Q: The target is an anti-sigma-factor antagonist from Sphingomonadaceae.

Target sequence: MIWAASSSARGPVGRPAGDIGDDAREAFLVHLREGVAAAAAGDGEFVVDLSAVEHISATALMALTIARKEAITSDVKIVLARPNPAIREVLEISRYQLIFDIVDDLDADGG

Starting binder sequence: LSEDQKFFIELQDELQKEAKKEVKIYKKLYKKAGGALREYARKKIELHKRQYRVQELYKKIIRSQ

Predicted starting complex, target first:
Amino acid sequence: MIWAASSSARGPVGRPAGDIGDDAREAFLVHLREGVAAAAAGDGEFVVDLSAVEHISATALMALTIARKEAITSDVKIVLARPNPAIREVLEISRYQLIFDIVDDLDADGG
Amino acid sequence: LSEDQKFFIELQDELQKEAKKEVKIYKKLYKKAGGALREYARKKIELHKRQYRVQELYKKIIRSQ
Repeated sequence: MIWAASSSARGPVGRPAGDIGDDAREAFLVHLREGVAAAAAGDGEFVVDLSAVEHISATALMALTIARKEAITSDVKIVLARPNPAIREVLEISRYQLIFDIVDDLDADGG
Repeated sequence: LSEDQKFFIELQDELQKEAKKEVKIYKKLYKKAGGALREYARKKIELHKRQYRVQELYKKIIRSQ
């Protein structure tokens, strides 16, 4: 897994790339925590751009859940952006659309 | 189990509770509906049952960590 950090009009953006498997879970969580901390110092939104993600494991979904729990305590909202059709189906089947805002555009939602 | 693993498992339990509610709603619609609306309800029942099963699988995977 490769991680690219950037910014948008909403705030910090993290872009993981490739497979977020069991072996990437710890690095993924570290990057998520860094993005949450950056958003907490700013306007309270952290965007995870999923456009380059090809696979996401159960342990990676757990890392997202842990990051969300911590983000709530810091008044940070995690937004999941631009999942491809396969990743969007995983998120729907896992019911993650009930706990994350999932958007098609980095600036699609005024949060 | 770690505290993070327990938290994730509790989340899956809550999501399963919602999936069961959705199954009940769409079973009621299936009983009343005909035609395309009945087929839509049947597909929704299948979807929410599949969601429940996936969440059982996630709990099993995390408990085995």

A: All structures here are modeled, and the effects on binding are estimates that no experiment has tested.

Q: What happens with L15->N + E18->K + Q55->K, two mutations in the binder's first helix and one in its second?

A: Predicted affinity falls sharply. In the starting binder, L15 and Q55 rest against target R95, E18 grazes it, and Q55 hydrogen-bonds to the backbone of target S94. The mutant cannot be placed reliably on the target, so no new contacts explain the loss. The starting binder remains the parent sequence, on which the next design is built.

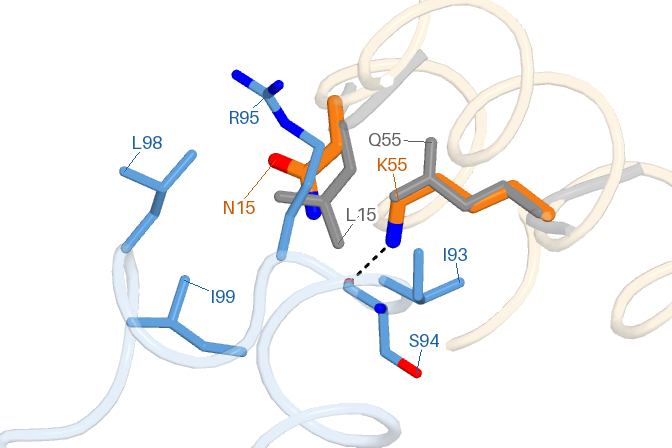
Binder Q55->K and L15->N near target I93, S94 and R95, with old side chains gray, new ones orange and target residues blue. Each close-up shows one of several predicted models, with close polar atoms joined by dashes; the discussion ignores those that don't recur across predictions.

Q: What about L15->Q + E18->W + Q55->L at the same positions?

A: Computed binding goes up, and this becomes the parent sequence. Binder Q15 keeps the contact with target R95 and adds a hydrogen bond to it, while W18 lies against the same arginine, a common partner for aromatic rings. Binder L55 trades the glutamine's backbone hydrogen bond and R95 contact for packing against target I93 and S94. Elsewhere, binder Q12 gains a hydrogen bond to target S94 and binder Q51 one to the I93 backbone, though binder H48 loses its bond to R95. No single mutation can be given the credit.

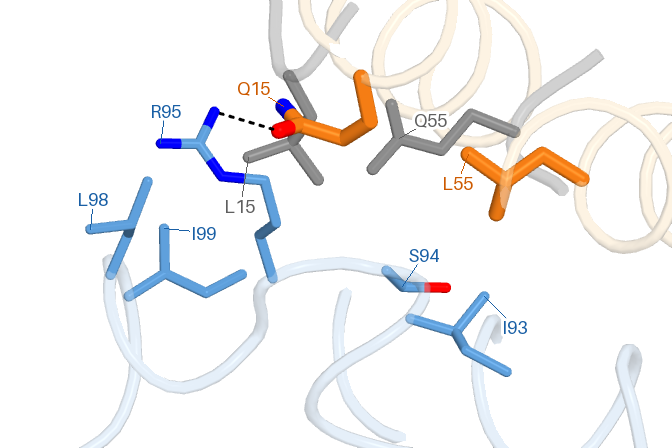
Binder L15->Q and Q55->L beside target I93, S94 and R95.

Q: How does Q12->Y, in the first helix, fare alone?

A: It is predicted to be very harmful and is dropped. Binder Q12 hydrogen-bonds to target S94, whereas the tyrosine design has no dependable bound structure. The rigid ring may be too bulky for the space that glutamine occupies.

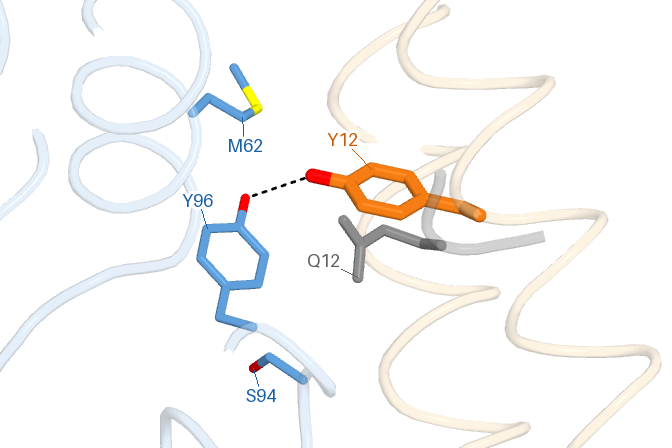
Binder Q12->Y with target M62, S94 and Y96.

Q: And R50->V + Y58->F + I62->V, along the second helix?

A: Predicted affinity is about level, so the parent sequence stays. Binder V50 gives up the arginine's salt bridge to target E89. Binder F58 retains target A58 and L61 and adds I93, while the smaller V62 retains target A58 and M62 but loses T59. The salt bridge and tyrosine hydroxyl seem dispensable, although gains and losses could be cancelling.

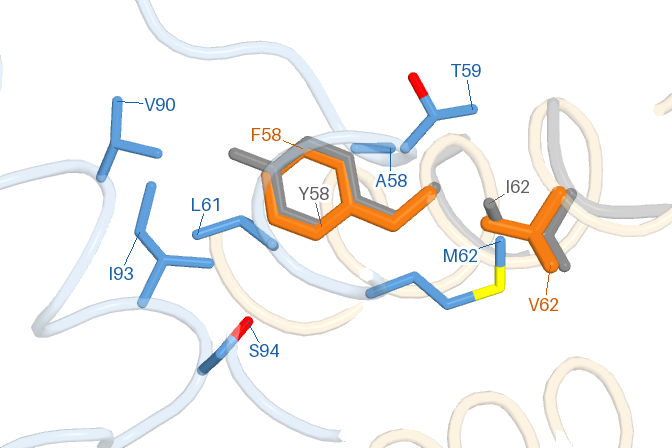
Binder Y58->F and I62->V among target A58, T59, L61, M62 and I93.

Q: What does L55->H do in that helix?

A: Computed binding goes down steeply, and leucine is kept. Binder L55 touches target I93 and S94, but histidine holds only S94. The hydrogen bonds from binder Q12 to target S94 and from binder Q51 to the I93 backbone disappear, though binder Y58 gains one to S94. A polar ring probably suits the surface of target I93 less well than leucine does.

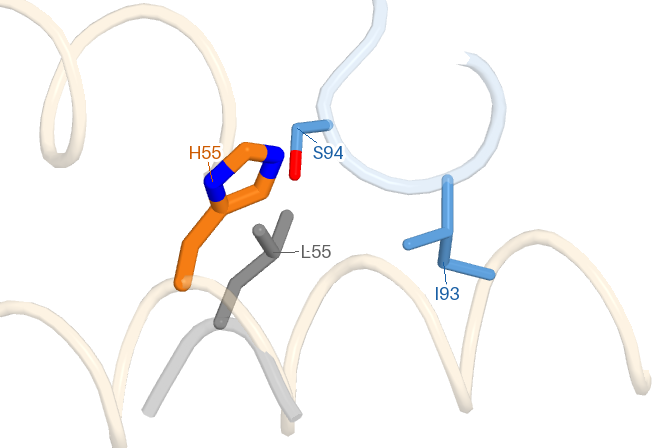
Binder L55->H next to target I93 and S94.

Q: Suppose the design is D4->E + Q5->M + I62->L, near the two ends of the binder.

A: It is predicted to bind far more weakly and is set aside. In the parent sequence, D4 meets target I66, Q5 meets target M62, and I62 sits against target A58, T59 and M62. The mutant's placement is too uncertain to show which change matters.

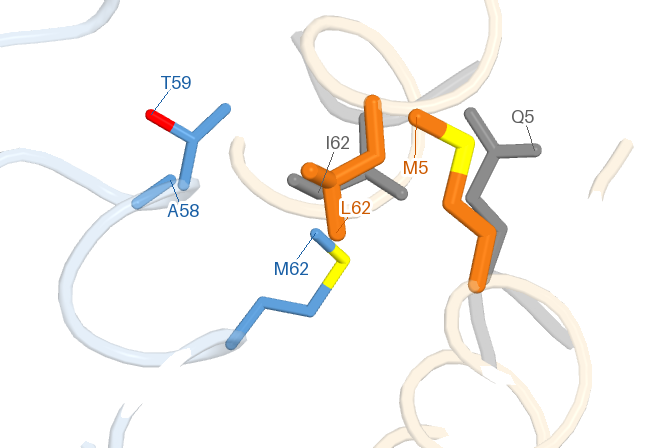
Binder I62->L and Q5->M around target A58, T59 and M62.

Q: What about D4->E by itself?

A: That is predicted to be harmless, with no gain to carry forward. Binder E4 still touches target I66, although it comes near the like charge of target E70. The previous loss therefore probably involves Q5->M, I62->L or the combination of mutations.

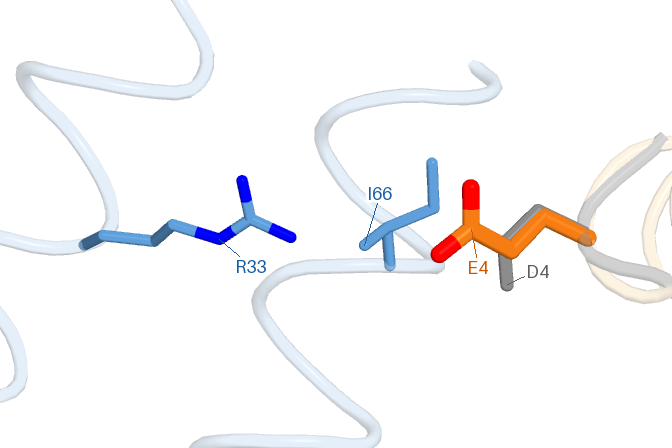
Binder D4->E with target R33 and I66.

Q: How about Q65->V, in the binder's terminal loop?

A: Computed binding hardly moves, and the parent sequence stands. Glutamine lies against target T59, while the shorter valine only brushes target R25 and T59, suggesting that this contact contributes little.

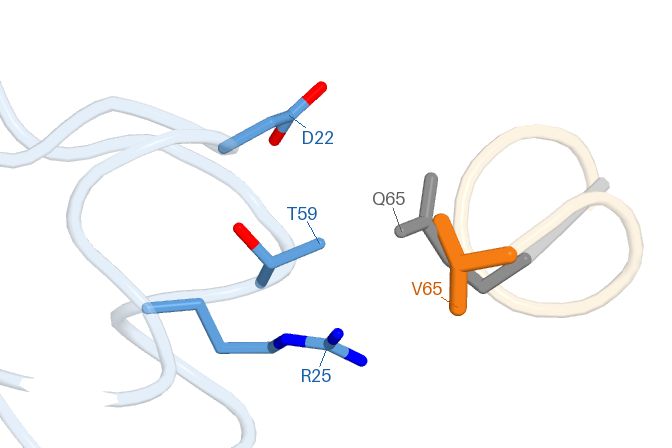
Binder Q65->V near target D22, R25 and T59.

Q: What comes of L11->Y in the first helix?

A: Predicted affinity rises, and Y11 joins the parent sequence. Leucine contacts target T65, whereas tyrosine reaches target S94, Y96 and I99 and hydrogen-bonds to the backbone of S94 and R95. Binder F7 also picks up target T65. Tyrosine seems to suit this spot because it offers a ring to the nonpolar side chains and a hydroxyl to the backbone.

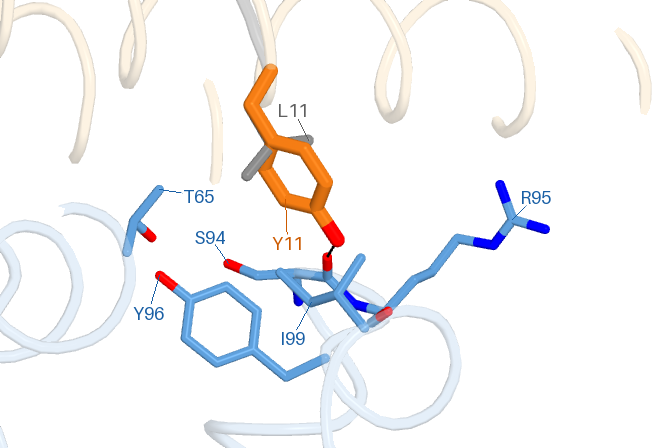
Binder L11->Y among target T65, S94, R95, Y96 and I99.

Q: And E10->K, right beside it?

A: Predicted affinity is essentially unchanged, so E10 stays. Neither side chain keeps a lasting contact with the target, which may be why the charge reversal is tolerated. Binder F7 slips off target T65 at no apparent cost.

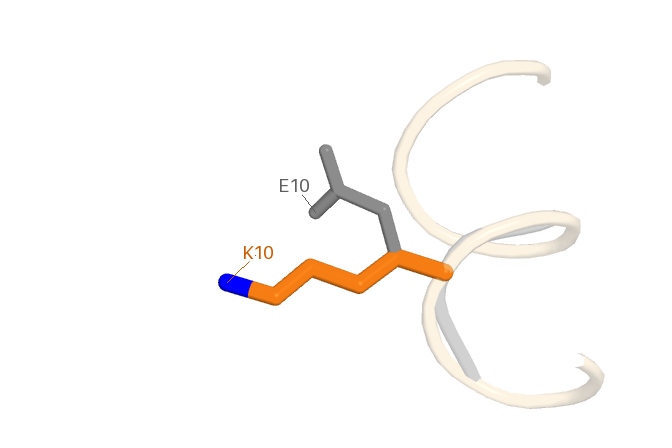
Binder E10->K, with no target residue near enough to draw.

Q: What is the result of K21->E + Y40->F + L47->K?

A: This design is predicted to bind more tightly and becomes the parent sequence. Position 21 is in the binder's first helix and the others are in its second, but none consistently touches the target before or after. The contacts do not explain the gain; an effect on the binder's own fold or charge distribution is possible.

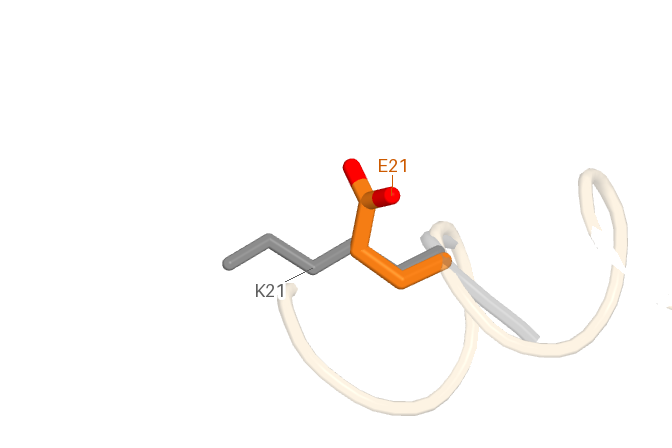
Binder K21->E, with no target residue within drawing range.

Q: Where does Q15->E + Q51->Y + I62->T, spanning both helices, lead?

A: It is predicted to impair binding severely and is not kept. The parent sequence has Q15 hydrogen-bonded to target R95, Q51 to the backbone of target I93, and I62 against target A58, T59 and M62. No trustworthy complex emerges for the mutant. Glutamate could in principle pair with arginine, but the added bulk at binder 51 or polarity at 62 might outweigh that.

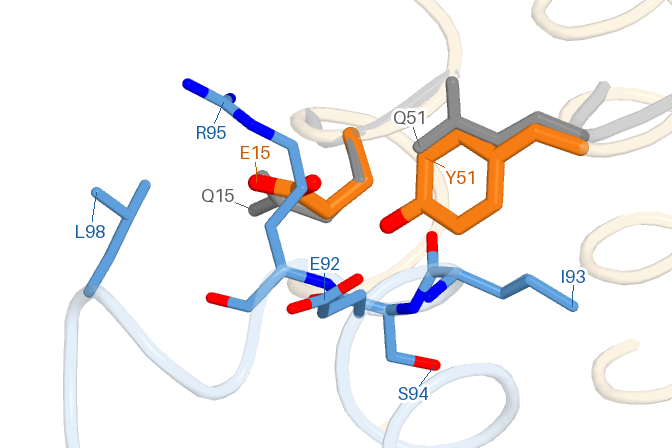
Binder Q51->Y and Q15->E, overlaid on the parent sequence's pose, near target E92, I93, S94 and R95.

Q: What about F7->Q + W18->E + R50->N?

A: Computed binding goes down a long way, leaving the parent sequence in place. Binder position 7 swaps packing on target T65 for a hydrogen bond to target K69, and N50 lacks the salt bridge to target E89. Binder E18 scarcely reaches target R95 despite its opposite charge, and binder Q15 loses its hydrogen bond there. Since the T65 and E89 contacts are lost without net harm in earlier designs, removing the tryptophan is a likely contributor.

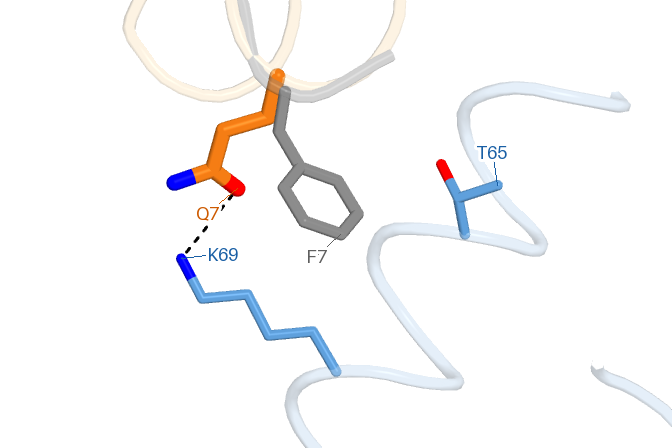
Binder F7->Q beside target T65 and K69.

Q: How does S2->T + W18->Q + L57->A compare with the parent sequence?

A: Predicted affinity falls heavily, and the design is discarded. Binder positions 2, in the opening loop, and 57, in the second helix, have no stable target contact in either form. Binder Q18 only skims target R95, and binder Q15 again loses its hydrogen bond, while binder Q5 leaves target M62. The tryptophan may help hold the arginine in place, though L57->A could also act through the binder's fold.

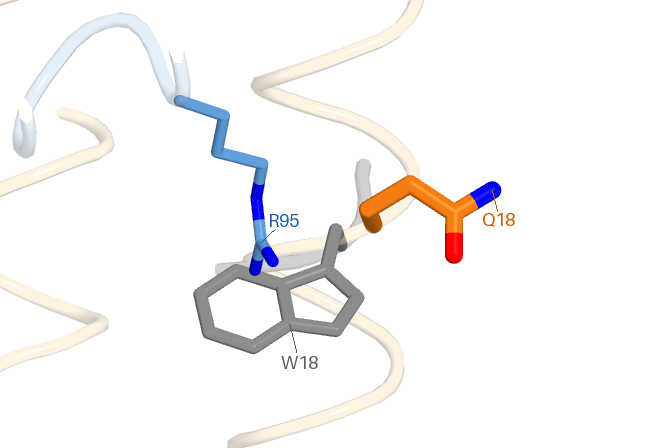
Binder W18->Q next to target R95.

Q: What happens with F8->M + Y58->F + I61->Y?

A: Together they are predicted to be very harmful, so none is adopted. Binder F8, on the first helix, normally covers target L61, M62 and T65. From the second helix, Y58 meets target A58 and L61, and I61 meets target A58. The mutant has no reliable docking arrangement. Y58->F is tolerated in an earlier combination, which points tentatively to the lost ring at binder 8 or the extra bulk at 61.

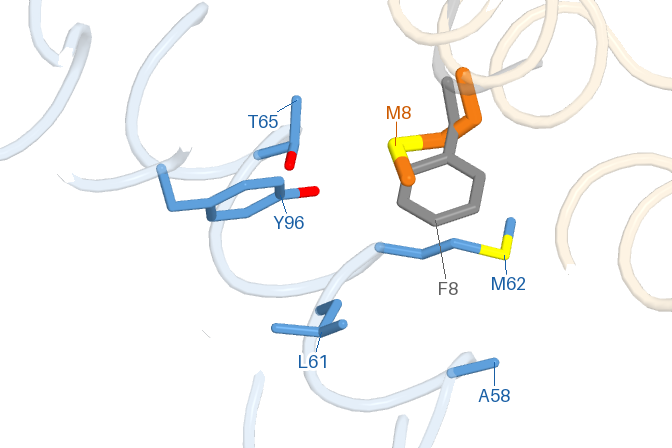
Binder F8->M among target A58, L61, M62, T65 and Y96.

Q: And F8->L + Q51->D + L55->M?

A: This design is predicted to bind much more weakly, and the parent sequence holds. Binder L8 keeps target M62 and T65 but exchanges L61 for I66. Binder D51 forms a salt bridge with target R95 while losing the hydrogen bond to the I93 backbone, and binder M55 makes only glancing contact with target I93 and S94. Binder Q5 and I61 lose their packing, Q15 loses its hydrogen bond, and K47 sits near the like charge of target R95. The new salt bridge apparently cannot offset a generally poorer fit.

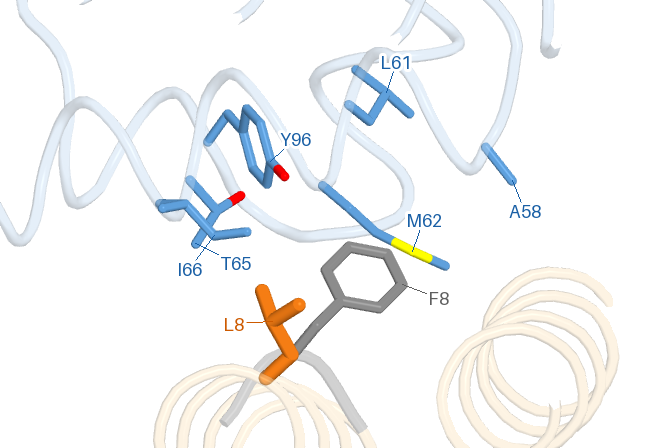
Binder F8->L with target L61, M62, T65 and I66.

Q: What does W18->Q + E21->K + L57->A give?

A: Computed binding goes down, though less than in the other design containing W18->Q + L57->A, and nothing carries forward. Here binder Q18 still lies against target R95, which may soften the loss, yet the hydrogen bond from binder Q15 is gone. Binder positions 21 and 57 remain without a steady target partner.

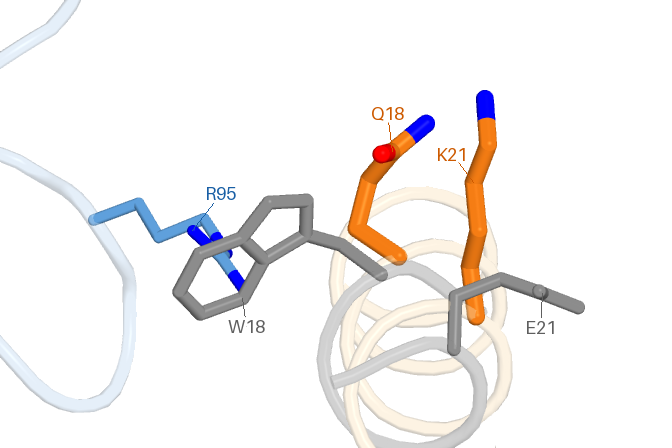
Binder W18->Q and E21->K, shown with target R95.

Q: How about W18->E + L55->M + L57->A?

A: Predicted affinity falls by a wide margin, so the parent sequence is retained. Binder E18 hardly meets target R95, binder M55 shifts from target I93 and S94 to S94 and R95, and binder A57 stays off the interface. Binder Y11 loses its packing on target S94 and Q12 its hydrogen bond there, while binder Q51 bonds to target R95 instead of the I93 backbone. Those Q12 and Q51 bonds also vanish with L55->H, suggesting that leucine helps position its polar neighbors.

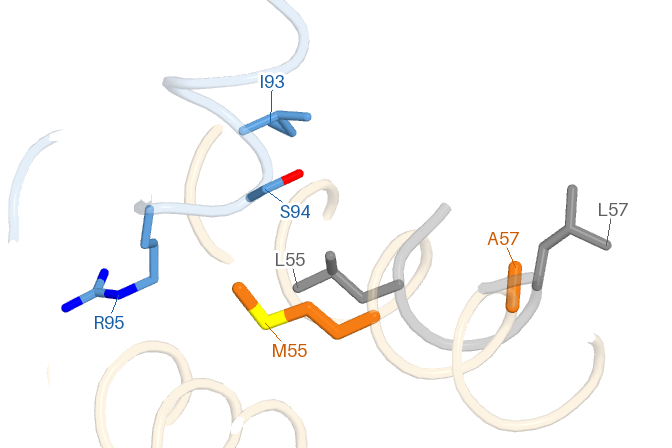
Binder L55->M and L57->A, shown with target I93, S94 and R95.

Q: What is the effect of Q65->M in the binder's terminal loop?

A: It is predicted to be about neutral and is not taken up. Methionine keeps the contact with target T59 and adds target R25 and M62, while binder Q5 loses M62. As with valine, changing this side chain seems to matter little.

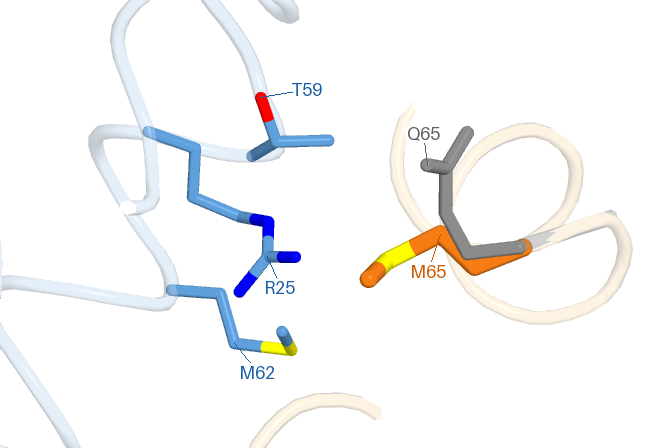
Binder Q65->M near target R25, T59 and M62.

Q: Which design comes out best overall?

A: The one carrying L11->Y + L15->Q + E18->W + K21->E + Y40->F + L47->K + Q55->L. It is predicted to bind far more tightly than the starting binder, and its interface is modeled with confidence.

Final binder sequence: LSEDQKFFIEYQDEQQKWAKEEVKIYKKLYKKAGGALREFARKKIEKHKRQYRVLELYKKIIRSQ

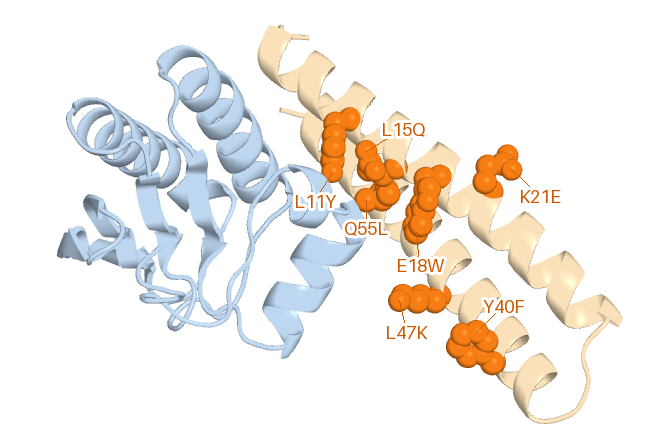
The whole final complex, with the target pale blue, the binder pale orange and side chains that differ from the start as orange spheres.

Q: What does this target want from a binder?

A: The predictions favor close packing combined with hydrogen bonds around target I93, S94 and R95. On the binder, that means tyrosine at 11 to reach the backbone, tryptophan at 18 against the arginine, leucine at 55 against the isoleucine, and glutamines at 12, 15 and 51 as hydrogen-bond partners. Single mutations support the choices at 11, 12 and 55, while the others rest on combinations. The target's stretch from A58 to T65 appears to favor a largely nonpolar face, supplied by binder F8, an aromatic ring at 58 and isoleucines at 61 and 62, with valine tolerated at 62 in one combination. Binder E21, F40 and K47 are favored as a group, for reasons the contacts do not reveal.

The predictions argue against tyrosine at binder 12 and histidine at 55, and, less directly, against removing the rings at 8 and 18. Acidic residues at binder 15, 18 or 51 may look like natural partners for target R95, but every design introducing one has much lower predicted affinity. The substitutions tried singly at binder 4, 10 and 65 make little difference, so the predictions favor attending first to shape and hydrogen bonding around target I93 to R95.